# Fitting a nanobody to a Clostridium YlbF family regulator

The nanobody covers a patch of its target, a YlbF family regulator from Clostridium, where helices meet a loop and hydrophobic side chains lie among charged ones. All structures and binding effects here are computed, not measured, and may be mistaken.

Target sequence: MTGGMYMKFELDDIKIVNVLKAVKNEYSNARTYYKQHIKEEERIGVSNPSELKELYNKLLQQAKQQGEFIKLNFIN

Starting nanobody: QVQLVESGGGLVQVGGSLRLSCVVSGSKFYLYAVGWYRQAPGKRREMVADIGVLGETKYAGSVKGRFTISRDNAKKTSYLQMNNVKPEDTGVYYCRLDADRDYWGQGTQVTVSS

In silico complex, binder last:
Amino acid sequence: MTGGMYMKFELDDIKIVNVLKAVKNEYSNARTYYKQHIKEEERIGVSNPSELKELYNKLLQQAKQQGEFIKLNFIN
Amino acid sequence: QVQLVESGGGLVQVGGSLRLSCVVSGSKFYLYAVGWYRQAPGKRREMVADIGVLGETKYAGSVKGRFTISRDNAKKTSYLQMNNVKPEDTGVYYCRLDADRDYWGQGTQVTVSS
């Protein structure tokens, strides 16, 4: 019953900063690429910016639940 | 108790270089943006450079291309690399931590000589 179970990682705050930075940078690059390439066959190999936004916001939400990263904004 | 200590100030010749450091203790430094400000005699304190939690930077127009702000979260330190300094860069340089409230260092004097 757990064929889609969640994986958990223990990351200190400095590593979380690095992860958030990496995901946000990739989101920005992918968003720019998708604006320039509207055909799906041209987008193969480039992560979906909407999925990257969702990942970034989910990670940030979890970080904020610890009372941390209160000054960072979600991606809209 | 949050403490910010600037260092690296001193006398520097026009066109020279200087690196300022701001060491932060008593906080989770990596959670907060850091700014460098300066104040010349008779003038208001002004923003020089800012570095966000994720490393995004902003600069005053007067220092763009000459100054570089950076941070090292493991060392709880921000750096301001000042290159090609000019007489108008003379002043007391302060670091600011943008936390639950503003925290400021005591400042370090930079004097640019002809």

Numbering is sequential along each chain, not an antibody scheme. Replaced residues always belong to the nanobody. Each round modifies the template, the best design so far, and is compared with it.

## Round 1

The replacements are Lys28→Tyr and Leu31→Ile in CDR1, with Val53→Asp and Leu54→Ala in CDR2. Lys28 pairs with target Glu68, Leu31 meets target Glu68 and Phe69, and both CDR2 residues touch target Leu72, with Leu54 also reaching target Tyr56.

The variant ranks far worse and has no reliable pose. Losing a salt bridge while putting charge beside a leucine may contribute.

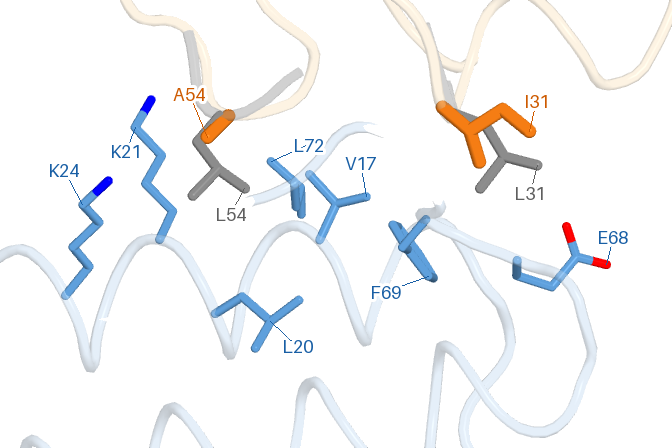
Leu31→Ile and Leu54→Ala, overlaid on the template's pose near target Phe69 and Leu72, with old side chains gray, new ones orange and target residues blue. Dashes in these pictures mark polar contacts in a single prediction; the discussion ignores those that don't recur across predictions.

## Round 2

Leu31→Phe and Leu54→Phe enlarge two of those hydrophobic contacts, while Ala99→Gln changes a CDR3 residue that grazes target Lys71.

This combination is predicted to improve binding and becomes the template. Phe31 lies against target Asp13, Val17 and Ile70. Phe54 spreads across target Val17, Leu20, Lys21, Lys24, Tyr56 and Leu72. Backbone hydrogen bonds join Phe31 and Gln99 to target Lys71, and Phe54 to target Lys21. The rings probably cover more nonpolar surface, though no replacement is tested alone.

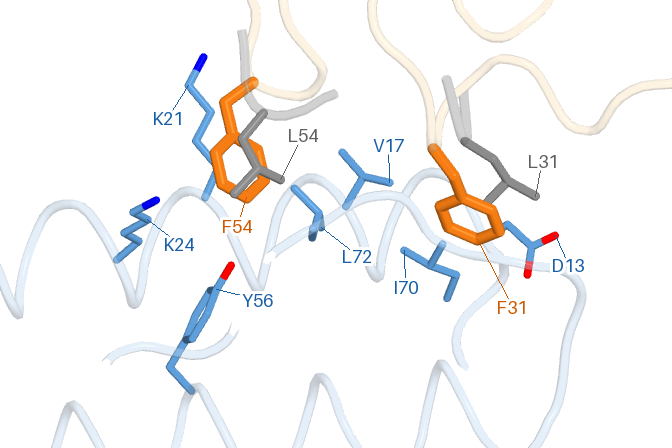
Leu31→Phe and Leu54→Phe with target Val17, Lys21, Tyr56 and Ile70.

## Round 3

Lys28→Leu, Phe31→Val and Asp98→Glu alter, respectively, a salt bridge to target Asp13, the ring beside target Val17 and a salt bridge to target Lys71.

The result is far inferior by the score. No dependable pose emerges, so the lost charge and smaller side chain are only suspects.

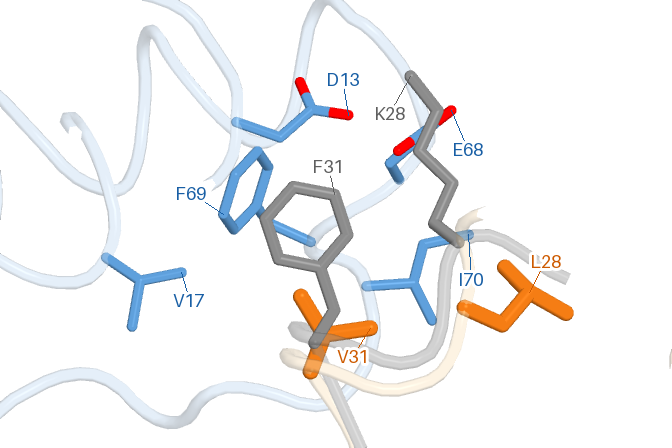
Phe31→Val and Lys28→Leu near target Asp13, Val17 and Glu68.

## Round 4

Tyr32→Phe removes a hydroxyl from a residue hydrogen-bonded to target Phe69's backbone. Val53→Ala and Phe54→Val shrink the contacts at target Leu72, and Gln99→Arg sits by target Lys71.

Predicted binding is much weaker, with the nanobody's placement uncertain. Reduced hydrophobic cover and a positive charge near lysine could both matter.

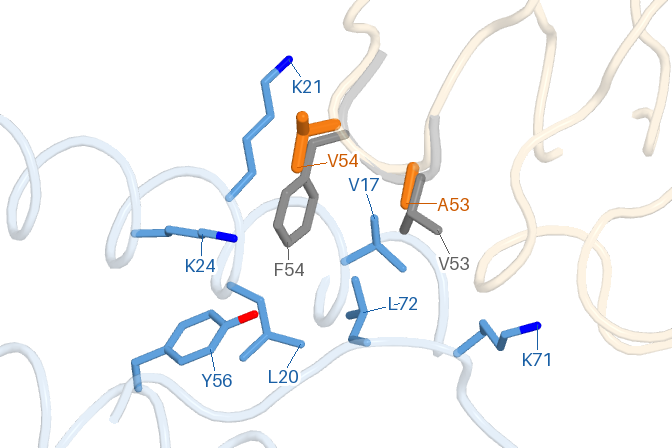
Phe54→Val and Val53→Ala, overlaid on the template's pose near target Leu20, Tyr56 and Leu72.

## Round 5

Tyr30→Phe changes a residue that hydrogen-bonds to target Asp13 and touches target Ile14. Phe31→Leu and Phe54→Leu restore the original leucines beside target Val17, and Gln99→Leu adjoins target Lys71.

These are predicted to impair binding greatly. The pose is unresolved, but losing both rings is a plausible cause.

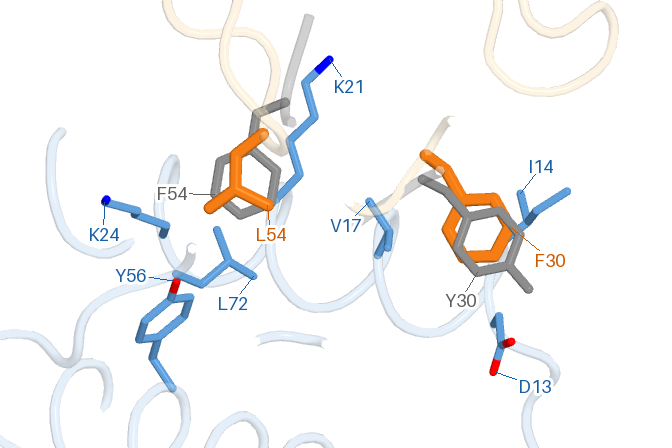
Phe54→Leu and Tyr30→Phe near target Asp13, Ile14 and Tyr56.

## Round 6

Phe31→Thr, Asp98→Thr and Gln99→Arg all affect residues bonded to target Lys71, Asp98 through its charge and the others through backbone hydrogen bonds.

The design ranks far worse and lacks a trustworthy pose. Besides losing a ring, it makes CDR3 more positive, which may repel the lysine.

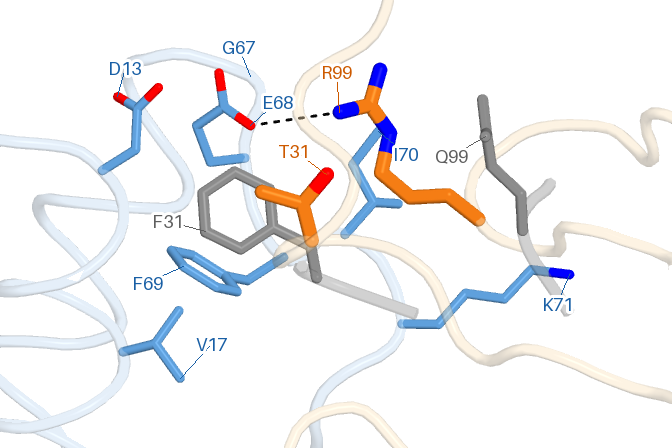
Phe31→Thr and Gln99→Arg near target Val17, Ile70 and Lys71.

## Round 7

Ala33→Pro changes a CDR1 residue with no lasting target contact.

The variant is predicted to bind more tightly and becomes the template. Pro33 rests against target Lys71. Its ring probably adds nonpolar contact and may stiffen the backbone near Phe31.

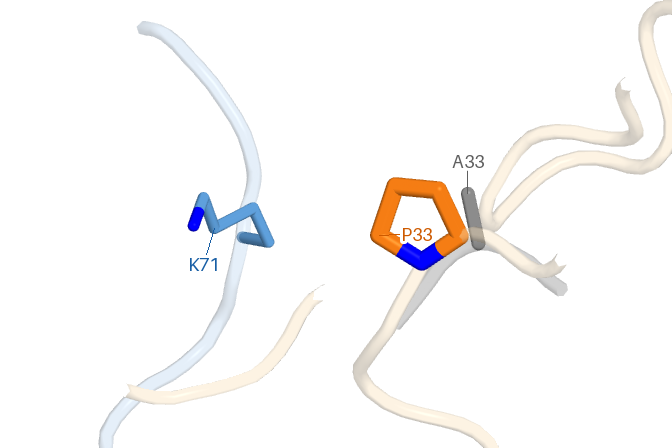
Ala33→Pro beside target Lys71.

## Round 8

Lys28→Leu is tried alone, where the lysine forms salt bridges with target Asp13 and Glu68.

It is predicted to impair binding severely. Leu28 touches both acids but cannot pair with them. The hydrogen bonds from Tyr30 to target Asp13 and Gln99 to target Lys71 disappear, although Tyr32 gains one to target Glu68. This acidic patch apparently prefers a positive partner to a purely hydrophobic one.

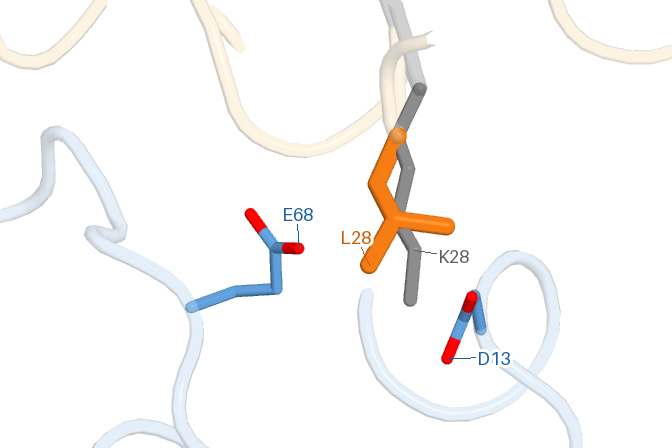
Lys28→Leu with target Asp13 and Glu68.

## Round 9

Phe31→Leu changes the ring spanning the target's helix and loop, Pro33→Ala and Gln99→Gly trim contacts with target Lys71, and Glu56→Asp affects a CDR2 residue without stable contacts.

The variant is inferior by the score. Leu31 keeps its backbone bond and meets target Phe69 and Ile70, but leaves the helix. Ala33 and Gly99 only brush target Lys71, and Asp56 stays uninvolved. Thinner packing probably contributes.

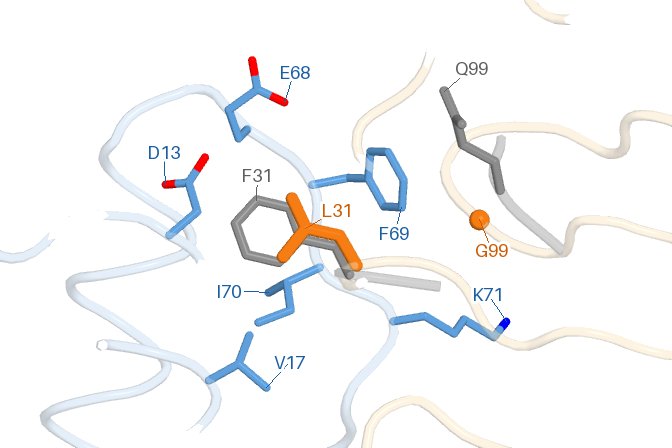
Phe31→Leu and Gln99→Gly near target Val17, Ile70 and Lys71.

## Round 10

Lys28→Arg, Phe31→Tyr and Pro33→Glu alter the partners of the target's acidic pair, Val17 and Lys71, respectively.

Binding is predicted to be weaker. Arg28 retains both salt bridges, and Tyr31 hydrogen-bonds to target Asp13 while Tyr30 stops doing so. Glu33 finds no lasting partner, despite the nearby lysine. Losing proline may be the cost, though the effects cannot be separated.

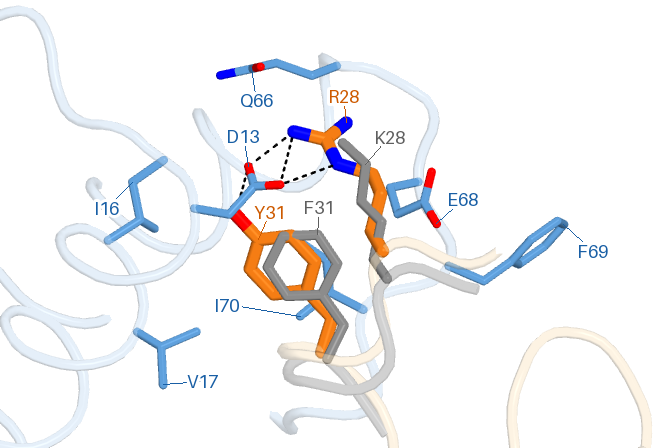
Phe31→Tyr and Lys28→Arg near target Asp13, Val17 and Glu68.

## Round 11

Val34→Ile enlarges a CDR1 residue that makes no consistent target contact.

The ranking is essentially unchanged, and the template stays. Ile34 also remains out of contact, which likely explains the indifference.

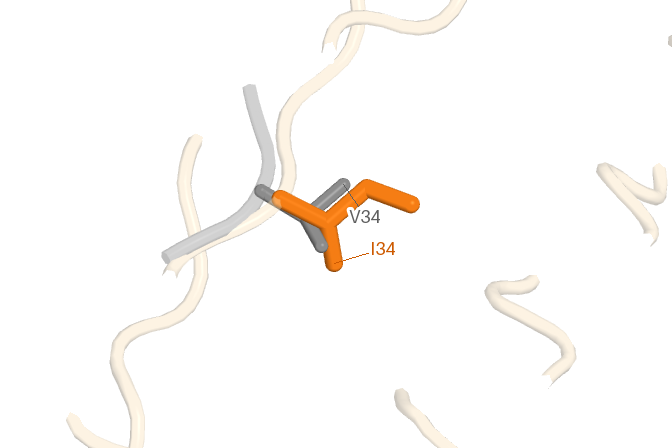
Val34→Ile, with no target residue close enough to draw.

## Round 12

Tyr30→Leu and Phe31→Gln replace rings touching target Asp13, Val53→Leu enlarges a contact with target Leu72, and Asp98→Asn neutralizes the partner of target Lys71.

The design ranks far worse. Leu30 and Leu53 both reach target Val17, but Gln31 merely skims the target loop, Asn98 disengages and Lys28 loses its salt bridges. The added hydrophobic contacts seem unable to offset these losses.

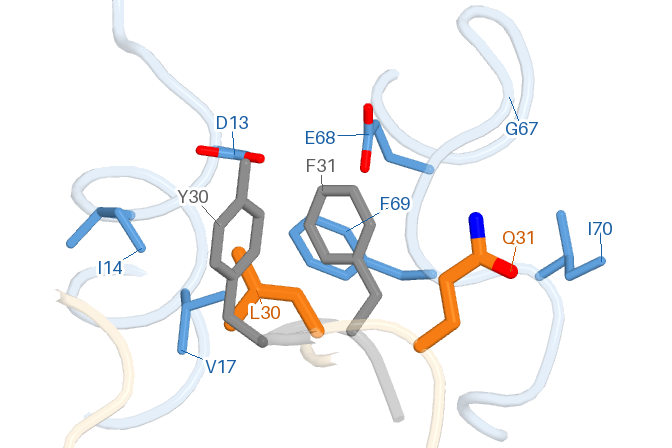
Phe31→Gln and Tyr30→Leu near target Asp13, Ile14 and Val17.

## Round 13

Lys28→Asn and Asp98→Gly remove the charges paired with the target's acids and Lys71. Tyr32→His changes the ring against target Phe69.

Much weaker binding is predicted. His32 preserves tyrosine's contacts and Asn28 hydrogen-bonds to target Glu68, but Gly98 hardly reaches target Lys71, and Gln99 loses its bond there. The missing charges are the likeliest explanation.

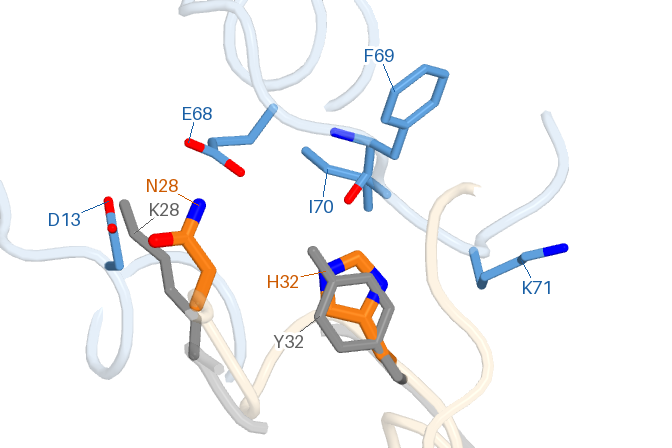
Tyr32→His and Lys28→Asn near target Asp13, Glu68 and Phe69.

## Round 14

Phe31→Leu and Phe54→Tyr change the rings around target Val17, and Gln99→Tyr changes a residue bonded to target Lys71.

The combination is far inferior by the score. Tyr54 keeps phenylalanine's contacts and adds a hydrogen bond to target Tyr56. However, Leu31 retreats to target Glu68 and Phe69, and neither it nor Tyr99 bonds to target Lys71, suggesting the trouble lies there.

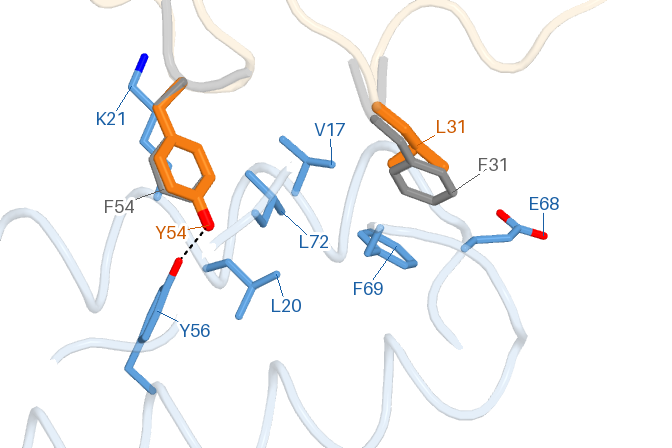
Phe54→Tyr and Phe31→Leu near target Val17, Tyr56 and Phe69.

## Round 15

Tyr30→Ala removes the ring contacting target Asp13 and Ile14, and Gln99→Ala shortens a partner of target Lys71. Val34→Ile and Lys58→Glu, in CDR2, affect residues without stable contacts.

This design ranks better and becomes the template. Ala30 touches target Ile14, Ala99 keeps the backbone bond, and Ile34 and Glu58 remain uninvolved. Phe31 now reaches target Ile16. Lys28 loses its salt bridges but stays against both acids, with a backbone hydrogen bond to target Glu68. Alanine may let CDR1 settle differently, but the contacts do not clearly explain the gain.

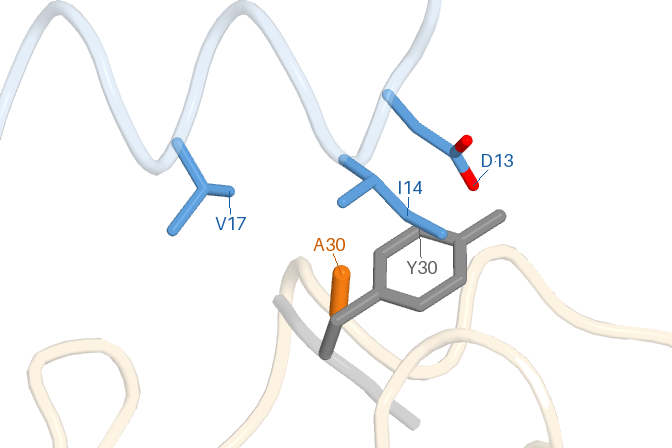
Tyr30→Ala near target Asp13, Ile14 and Val17.

## Round 16

Phe31→Ile and Phe54→Trp change the rings against the target's helical surface, while Pro33→Leu and Ala99→Glu change neighbors of target Lys71.

The replacements are predicted to impair binding substantially. Ile31 misses target Ile16 and Val17, and Leu33 scarcely meets target Lys71. Trp54 keeps most of the packing, and Glu99 retains the backbone bond without forming a salt bridge. Poorer fit at 31 and 33 may be responsible.

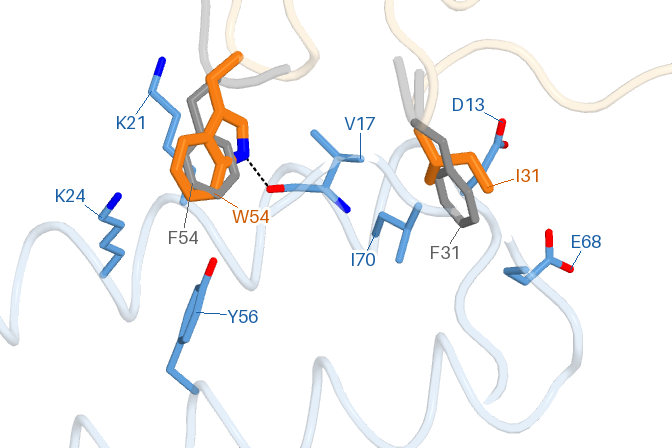
Phe54→Trp and Phe31→Ile near target Val17, Tyr56 and Ile70.

## What the predictions favor

The best design comes from round 15. It ranks far better than the start, has a confidently modelled interface, and carries Tyr30→Ala, Leu31→Phe, Ala33→Pro, Val34→Ile, Leu54→Phe and Lys58→Glu.

Final nanobody: QVQLVESGGGLVQVGGSLRLSCVVSGSKFAFYPIGWYRQAPGKRREMVADIGVFGETEYAGSVKGRFTISRDNAKKTSYLQMNNVKPEDTGVYYCRLDADRDYWGQGTQVTVSS

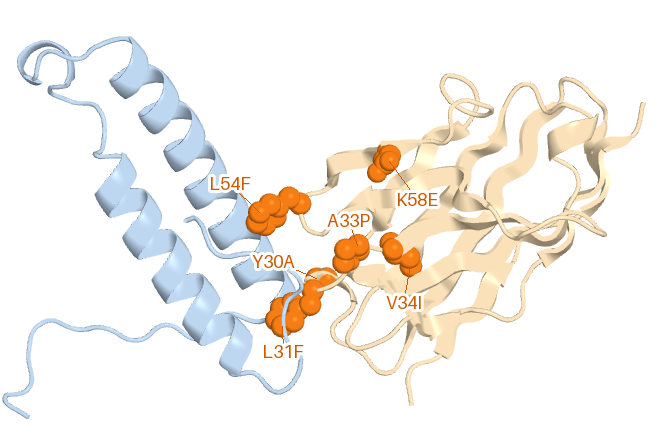
The final complex, with the target pale blue, the nanobody pale orange and side chains differing from the start as orange spheres.

The predictions favor aromatic rings at nanobody positions 31 and 54: Phe31 spanning target Ile16, Val17 and Ile70, and Phe54 lying among target Leu20, Lys21, Tyr56 and Leu72, with hydrophobic Val53 alongside. Target Lys71 is best met by Pro33, acidic Asp98 and backbone bonds from positions 31 and 99. Near target Asp13 and Glu68, Lys28 is preferred even without fixed salt bridges, and Tyr32 supplies a hydrogen bond to the glutamate. Alanine suffices at 30 and 99.

The changes to avoid are leucine at 28, smaller side chains at 31 or 54, and loss of the proline or of the charge at 98. Only the preferences at 28 and 33 rest on single replacements; the others are inferred from combinations.